Mutating a minibinder against flagellar FliJ

The target was the flagellar protein FliJ from Armatimonadota, or possibly one domain of it.

Target sequence: MKSFRFRMQVVLEQRERQEQAAKLSFAEAESALRCGQELLCELREVRAAILEELSHSQGAMGFDPLLTRLYQDYLQTIAQGIRDQERYVGDLTTTCEAHKLHLISAAQSRQALVSVRDRAKMAHTLHAQRVEQAALDEMATARHNYRQRGTTE

Starting minibinder: MPSAEELDRELRELAERGWREAFRAARRVVRALKRFVRRAEREGSPEARELVEKLRREAEGLFEIVEEMGSPMTEEEREALREAREFLRRGR

In silico complex, binder last:
């Protein structure tokens, strides 16, 4: 009995490699997005710390105009940094979604060939079972004919 | 009625309170900045690294003002200030 051979096995293997490459690209994009989001979070925490100190300084005796100006300069610098980081995170989000869609497409392409292979393998197995059953039926018939000739009283 | 000496003491106490609040504020800012700087230098974009440089320069100016406000420092406060300034100067 011949073993099953899928005619498009090389194409299936190519699609499997393409899917794996897409998985890696998506994972890299996801990691970059996460890192950008964490950095944005840290920037916002710095801003919050400075805003808290400005609130305390404005409410305390001994308010220092020079110190307040330095905190305000810091806030201006950080506000620009946050805007820049927000834009960058937006770009990373767009890139991550594009890689996700590409991975989905590659996975669907591979799965389509897997389905074709599975159907072909099922047909091959069913055919082999029919051949085996026919051989078994021939053996039973021959045994029956032999016993008919050798019948005793 | 307060005496001249009582008013002098109250003014000194007020100045020391102001300095400690400014010092605590600077330390909180540096603590938050340390987390950002470490992440930005390791994983940040060129723009984030440029921001690190600006923030370090501005924080250094903050500590110069805190030192110039002048007040008796405990050894713990002196050590904390030294550590913060070394961090801001990138270990040089």
């Amino acid at each position: 009995m011949k073993s099953f051979r899928f005619r498009m096995q090389v194409v299936l293997e190519q699609r499997e490699r393409q899917e794996q490459a897409a998985k890696l690209s998506f994972a890299e994009a996801e990691s970059a997005l996460r890192c950008g989001q964490e950095l944005l979070c840290e920037l916002r925490e710095v801003r919050a710390a400075i805003l808290e100190e400005l609130s305390h300084s404005q409410g305390a005796m001994g308010f220092d105009p020079l110190l307040t100006r330095l905190y305000q300069d810091y806030l201006q610098t950080i506000a620009q940094g946050i805007r820049d980081q927000e834009r960058y995170v937006g770009d990373l989000t767009t890139t991550c979604e594009a890689h996700k869609l590409h991975l989905i497409s590659a996975a669907q392409s591979r799965q389509a060939l897997v389905s074709v292979r599975d159907r072909a393998k099922m047909a091959h197995t069913l055919h082999a079972q029919r051949v085996e059953q026919a051989a078994l039926d021939e053996m039973a018939t021959a045994r029956h004919n032999y016993r008919q000739r050798g019948t005793t009283e | 009625m307060p005496s001249a000496e009582e008013l002098d003491r109250e003014l000194r106490e007020l100045a020391e309170r102001g300095w400690r609040e400014a010092f605590r504020a600077a330390r909180r800012v540096v603590r938050a900045l340390k987390r950002f700087v470490r992440r930005a230098e390791r994983e940040g974009s060129p723009e984030a690294r440029e921001l690190v440089e600006k923030l370090r320069r501005e924080a250094e100016g903050l500590f110069e003002i805190v030192e110039e406000m002048g007040s008796p420092m405990t050894e713990e406060e002196r050590e904390a200030l030294r550590e913060a300034r070394e961090f801001l100067r990138r270990g040089r």

Every structure and every change in binding described here came from a computer model, and none was observed in an experiment.

Mutant 1. A32G+E43K+E58D was predicted to bind worse than the starting design, which remained the parent sequence. In the binder's first helix, Ala32 had rested on target Val46, and Glu43 on target Cys35, near the like-charged Glu38. In the second helix, Glu58 had lain against target Tyr74 and hydrogen-bonded to Thr77. The mutant could not be placed reliably. Glycine loosens helices and aspartate has less reach than glutamate, but the blame could not be divided among the mutations.

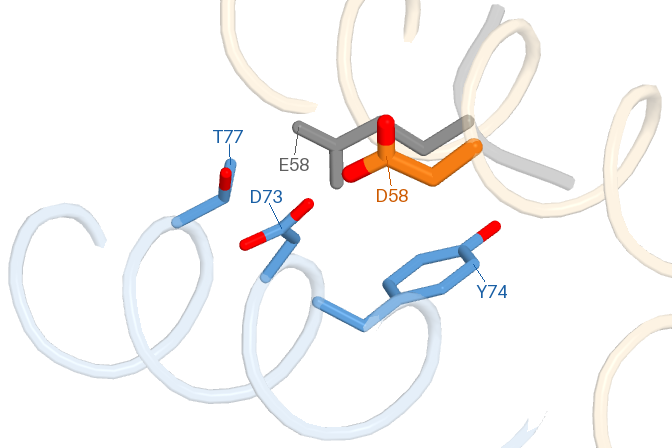
E58D, laid onto the parent's pose, with the old side chain in gray, the new one in orange, and target Asp73, Tyr74 and Thr77 in blue. Throughout, dashed lines are the polar contacts of just the one model drawn; the text goes by what most predictions agree on, which may be fewer bonds.

Mutant 2. The calculation strongly disfavored A25N. Ala25, in the first helix, had sat against target Glu53, and with asparagine there no dependable complex emerged. Asparagine is a poorer helix former, and its polar amide may have been ill suited to this spot.

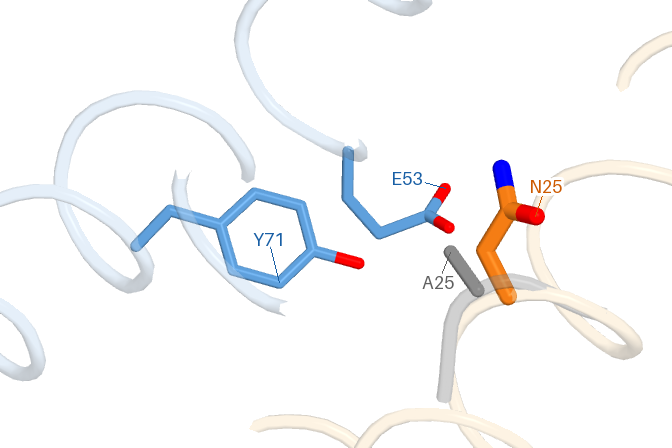
A25N, laid onto the parent's pose, with target Glu53 and Tyr71.

Mutant 3. L55I was predicted to bind worse. Leu55, in the second helix, had nestled against target Tyr74 and Thr77, with a backbone hydrogen bond to Tyr74; the mutant's position was uncertain. Isoleucine is just as large and hydrophobic but branches closer to the backbone, so shape probably mattered here.

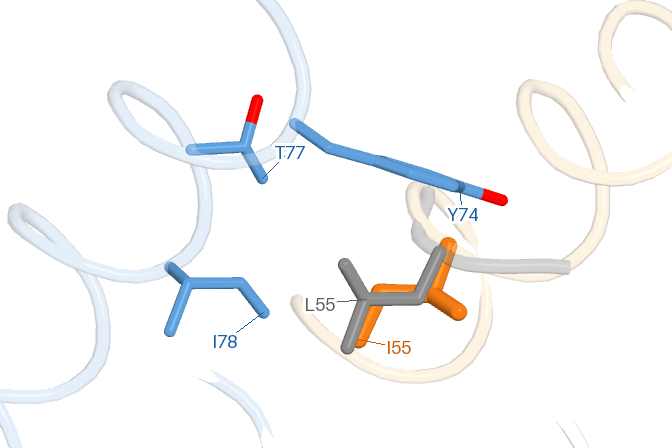
L55I with target Tyr74, Thr77 and Ile78.

Mutant 4. E21D left predicted binding about the same, and the parent sequence was retained. Glu21, in the first helix, had no lasting contact, and the shorter aspartate only grazed target Gln58 and Ala60. Binder Met69 also came to rest on target Leu67, without evident benefit.

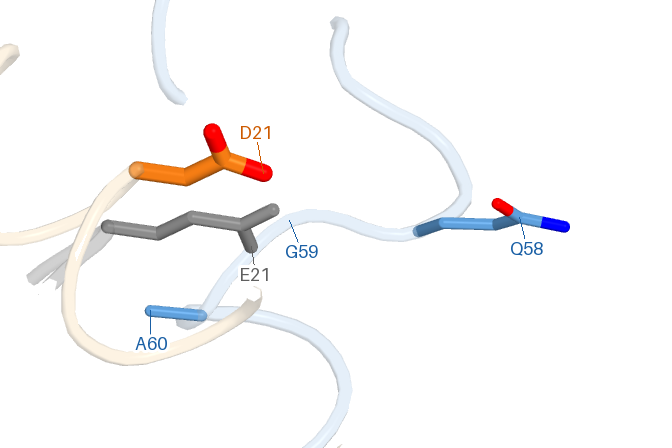
E21D with target Gln58, Gly59 and Ala60.

Mutant 5. For E43N+E58D+L62Y, the prediction was much worse binding. The mutations neutralized the binder's Glu43, again shortened the side chain that had reached target Thr77, and put a larger, partly polar ring where second-helix Leu62 had met target Tyr71. No trustworthy arrangement was found. Any relief of the repulsion with target Glu38 was not enough, though no single mutation could be held responsible.

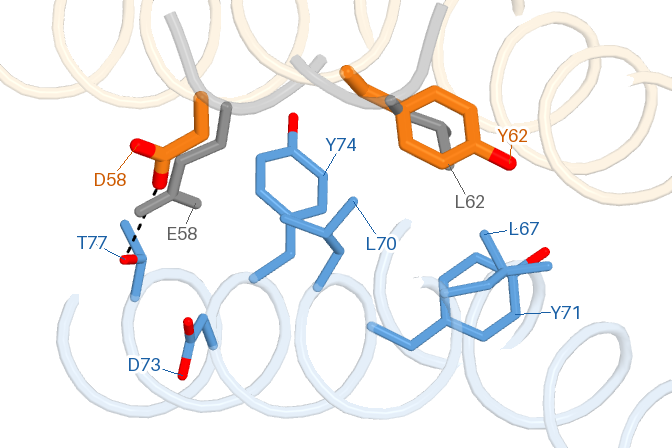
L62Y and E58D with target Leu67, Leu70, Tyr71, Asp73, Tyr74 and Thr77.

Mutant 6. R39Y was heavily disfavored by the calculation. Arg39, in the first helix, had lain along target Glu38 and Leu39 and formed salt bridges with Glu38 and Glu42. The mutant had no well-defined placement. Tyrosine offers surface for packing but no positive charge, which this acidic stretch of FliJ appeared to need.

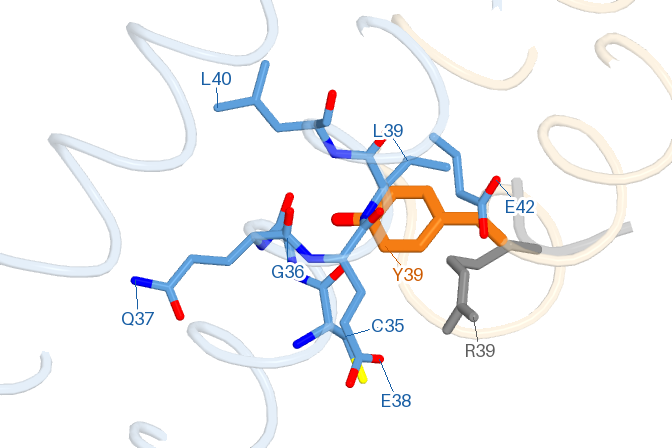
R39Y, laid onto the parent's pose, with target residues including Glu38, Leu39 and Glu42.

Mutant 7. F36M+A40E+L55G was predicted to bind far worse. In the first helix, Phe36 had covered target Leu39, Glu42 and Leu43, and Ala40 had touched Leu39. The mutant traded that ring for a flexible chain, brought an acid toward a leucine, and stripped away the side chain that had met target Tyr74. Any of these could have weakened the hydrophobic contact, and the model could not settle on a complex.

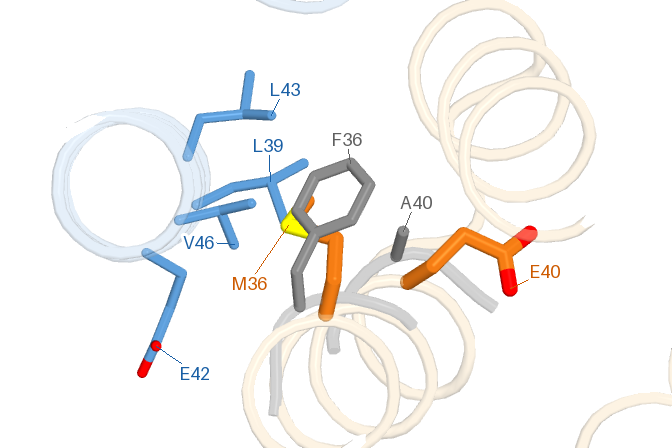
F36M and A40E, laid onto the parent's pose, with target Leu39, Glu42, Leu43 and Val46.

Mutant 8. The calculation also went strongly against L14Y+L55F+R90E, and the starting design stayed the parent sequence. Leu14, in the first helix, had only brushed target Met61, and Arg90, in the third, had no regular partner. With no reliable structure to inspect, crowding of Phe55 against target Tyr74 and Thr77 was a plausible cause, but it was not tested alone.

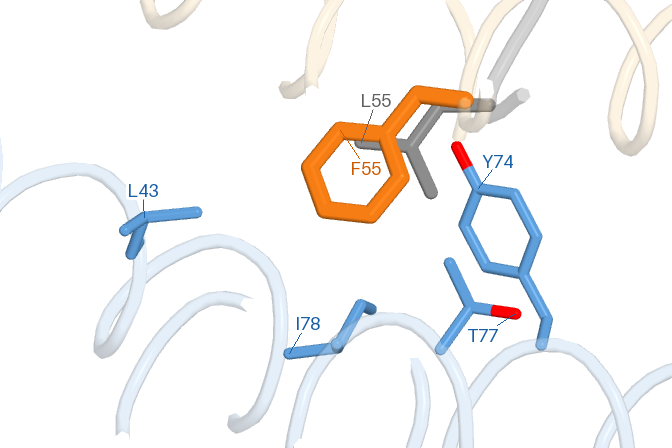
L55F with target Leu43, Tyr74, Thr77 and Ile78.

Mutant 9. I65H was predicted to bind better and became the parent sequence. Ile65, in the second helix, had touched target Leu66 and Leu70. Histidine kept both, extended to Leu67 and Asp64, and hydrogen-bonded to Asp64, a loop residue. Its ring can lie against leucines while offering a polar nitrogen to an acid, which probably suited this border between greasy and charged surface. Elsewhere, binder Val29 gained contact with target Tyr74, while Leu55 lost its backbone hydrogen bond to that tyrosine.

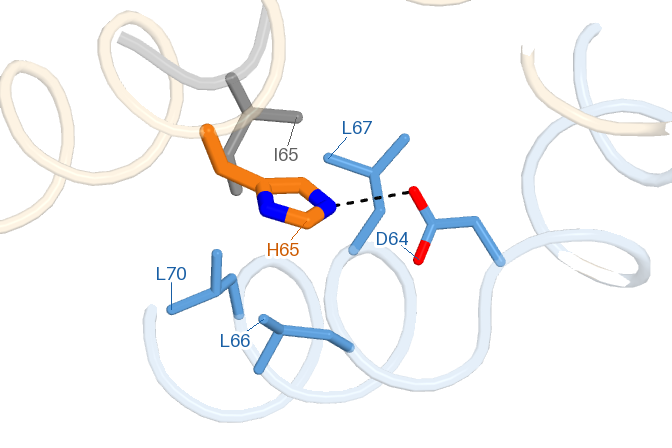
I65H with target Asp64, Leu66, Leu67 and Leu70.

Mutant 10. Against the new parent sequence, L14A+A25F+L55Y was predicted to bind much worse. In that parent, Leu14 had touched target Phe63, Ala25 had skimmed Glu53, Ser57 and Tyr71, and Leu55 had fitted against Tyr74, Thr77 and Ile78. The mutant shrank the first and put aromatic rings at the other two, and its placement was unreliable. Lost packing or crowding could each have contributed.

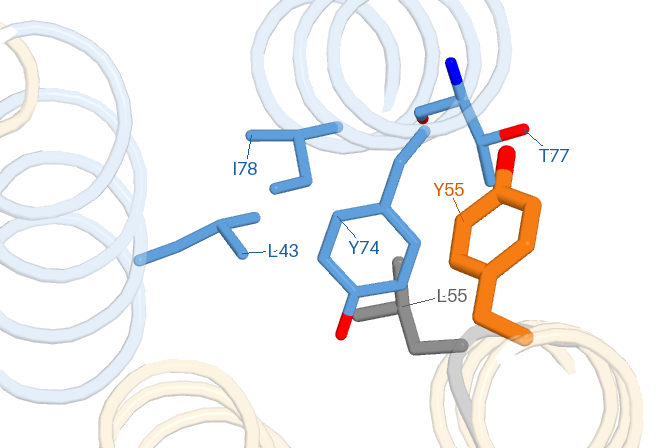
L55Y, laid onto the parent's pose, with target Leu43, Tyr74, Thr77 and Ile78.

Mutant 11. The calculation disfavored S45V. Ser45, in the loop between the binder's first two helices, had leaned on target Tyr88, whereas valine met Leu39 instead. New contacts appeared elsewhere, including those of binder Ala22 and Ala25 with target Tyr71, but did not compensate. A branched hydrophobic residue may have suited this turn less well than a small polar one.

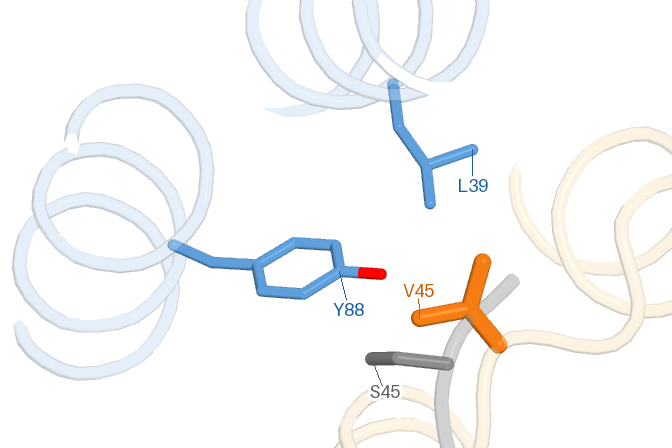
S45V with target Leu39 and Tyr88.

Mutant 12. Weaker binding was predicted for M69Y. Met69, in the second helix, had rested on target Asp64, but tyrosine found no consistent partner. Binder Val29 also lost target Tyr74, although Leu55 regained its backbone hydrogen bond there. The flexible methionine perhaps followed the target's loop more easily than a rigid ring could.

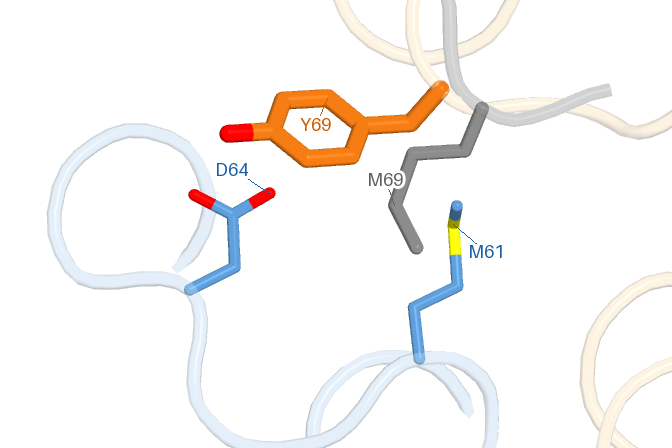
M69Y, with the old binder laid onto the new pose, beside target Met61 and Asp64.

Mutant 13. A15I was predicted to bind worse. Neither alanine nor isoleucine at this first-helix position kept any contact with FliJ, so the interface did not explain the result. An effect of isoleucine's branching on the binder's own helix was one possibility.

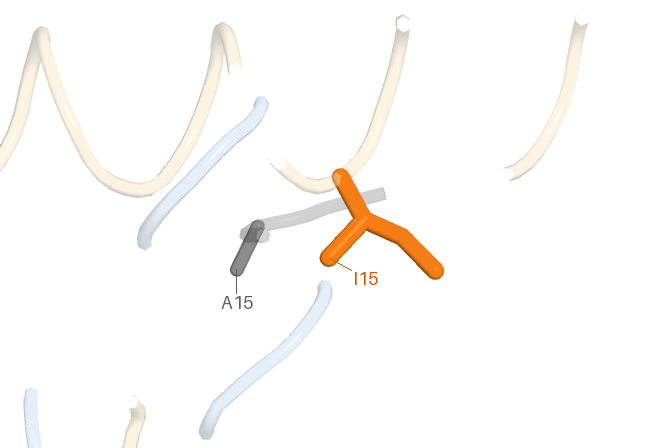
A15I, with the old binder laid onto the new pose and no target residue close enough to draw.

Mutant 14. L33M was likewise disfavored. Leucine and methionine at this first-helix position both made only glancing contact with target Val46 and Tyr74, and binder Ala25 gained contact with Tyr71. These contacts gave no clear reason for the decline.

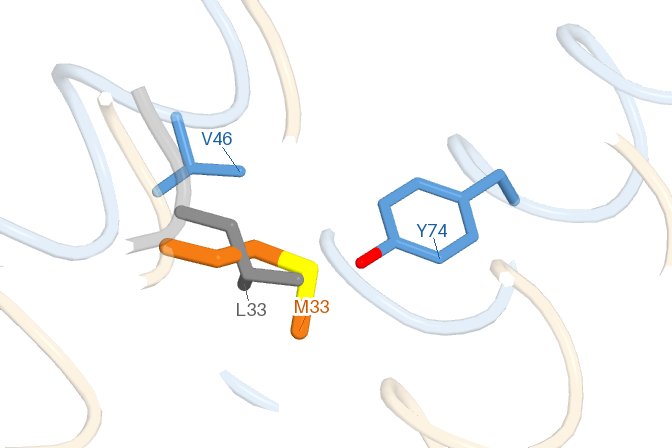
L33M with target Val46 and Tyr74.

Mutant 15. L51I was predicted to bind far worse, leaving the I65H design as the parent sequence. Leu51, in the second helix, had spanned target Leu43 and Gly81, but isoleucine reached only Gly81. Binder Ala40 also lost target Leu39, and Ala26 lost a backbone hydrogen bond to Tyr71. The loss of distant contacts suggested that this small change of shape had shifted how the whole binder sat.

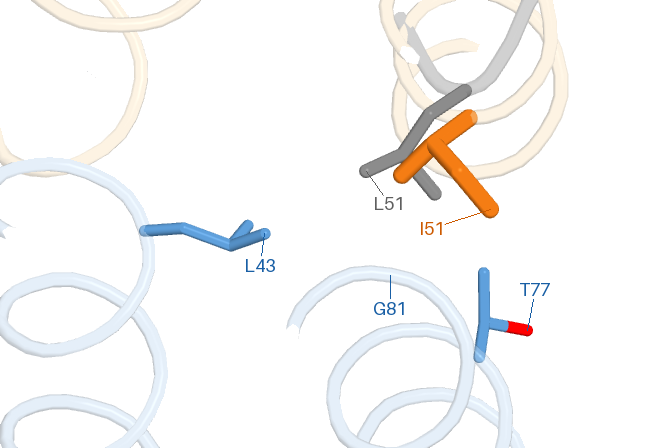
L51I with target Leu43, Thr77 and Gly81.

Mutant 16. The calculation favored A25L, and it became the parent sequence. Where alanine had scarcely reached the target, leucine pressed against Glu53, Leu54, Met61 and Tyr71. It probably filled a partly hydrophobic hollow, which would also fit the poor showing of asparagine in mutant 2. Binder Arg28 exchanged its salt bridge with target Glu53 for contact with Ala49, and Leu55 recovered its backbone hydrogen bond to Tyr74.

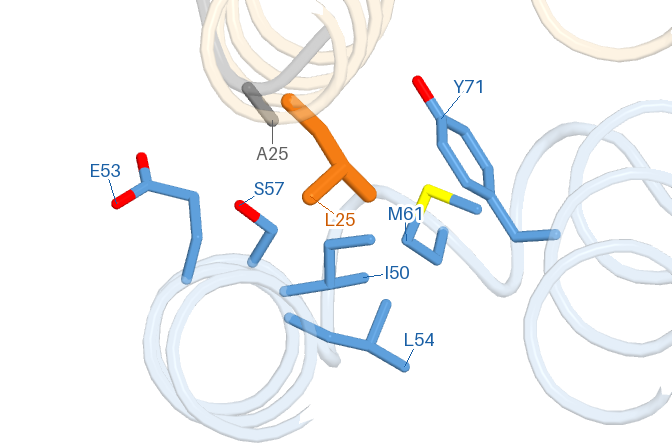
A25L with target residues including Glu53, Leu54, Met61 and Tyr71.

Mutant 17. A32S+V37A+E58K was predicted to bind better, and all three mutations passed into the parent sequence. Ser32 touched target Val46 as alanine had, and position 37, in the first helix, stayed clear of the target. Lys58 still lay along Tyr74 and Thr77, but replaced the hydrogen bond to Thr77 with a salt bridge to target Asp73. That charge reversal was an appealing explanation, though no mutant isolated it. Among other shifts, binder Arg28 regained its salt bridge with target Glu53, Val29 reached Tyr71, and Leu55 again lost its backbone hydrogen bond.

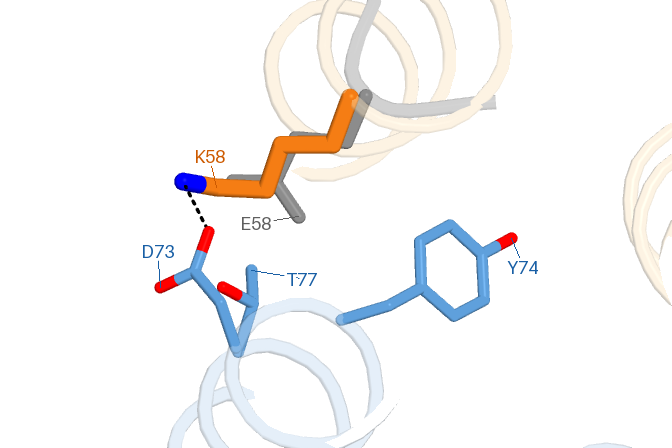
E58K with target Asp73, Tyr74 and Thr77.

Mutant 18. A15L made little difference to predicted binding and was not kept. Position 15 again stayed out of contact, although binder Glu21 gained a hydrogen bond to the backbone of target Gly59, and Arg28 touched Ala49. Leucine suits a helix better than isoleucine, which might explain the contrast with mutant 13, but their parent sequences differed.

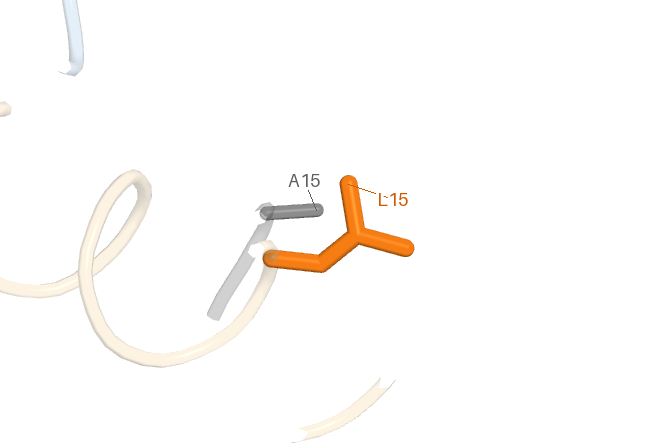
A15L, with no target residue close enough to draw.

The best design was mutant 17, carrying A25L+A32S+V37A+E58K+I65H. It was predicted to bind far better than the starting design, and its interface was modelled with confidence.

Final sequence: MPSAEELDRELRELAERGWREAFRLARRVVRSLKRFARRAEREGSPEARELVEKLRRKAEGLFEHVEEMGSPMTEEEREALREAREFLRRGR

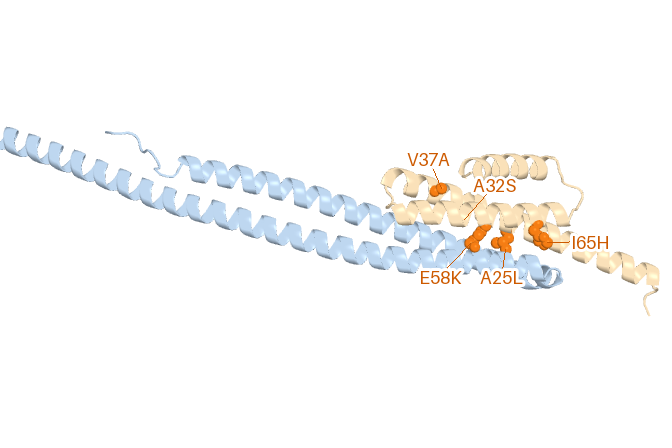
The final complex, with the target in pale blue, the binder in pale orange, and side chains that differ from the start as orange spheres.

The predictions favored a binder whose first two helices laid well-fitted hydrophobic side chains along FliJ. Leucine at binder position 25 met target Leu54 and Tyr71, Leu51 met Leu43 and Gly81, and Leu55 met Tyr74, Thr77 and Ile78. Val29, Phe36 and Leu62 completed this surface, though none was mutated alone.

Around it, the calculation favored partners for the target's acids: Arg39 for Glu38, and histidine at 65 for Asp64 and the neighboring leucines. The final model also paired binder Arg35 with target Glu42, Arg24 and Arg28 with Glu53, and Lys58 with Asp73, although their separate contributions were unknown.

The predictions argued against isoleucine at binder positions 15, 51 and 55, asparagine at 25, methionine at 33, tyrosine at 39 or 69, and valine in the loop at 45. Aromatic rings at 25, 55 or 62 and aspartate at 58 appeared only in disfavored combinations, so the case against them was weaker. Overall, the calculation favored leucines that matched the shape of the target's hydrophobic surface, bordered by basic or hydrogen-bonding side chains long enough to reach its acids.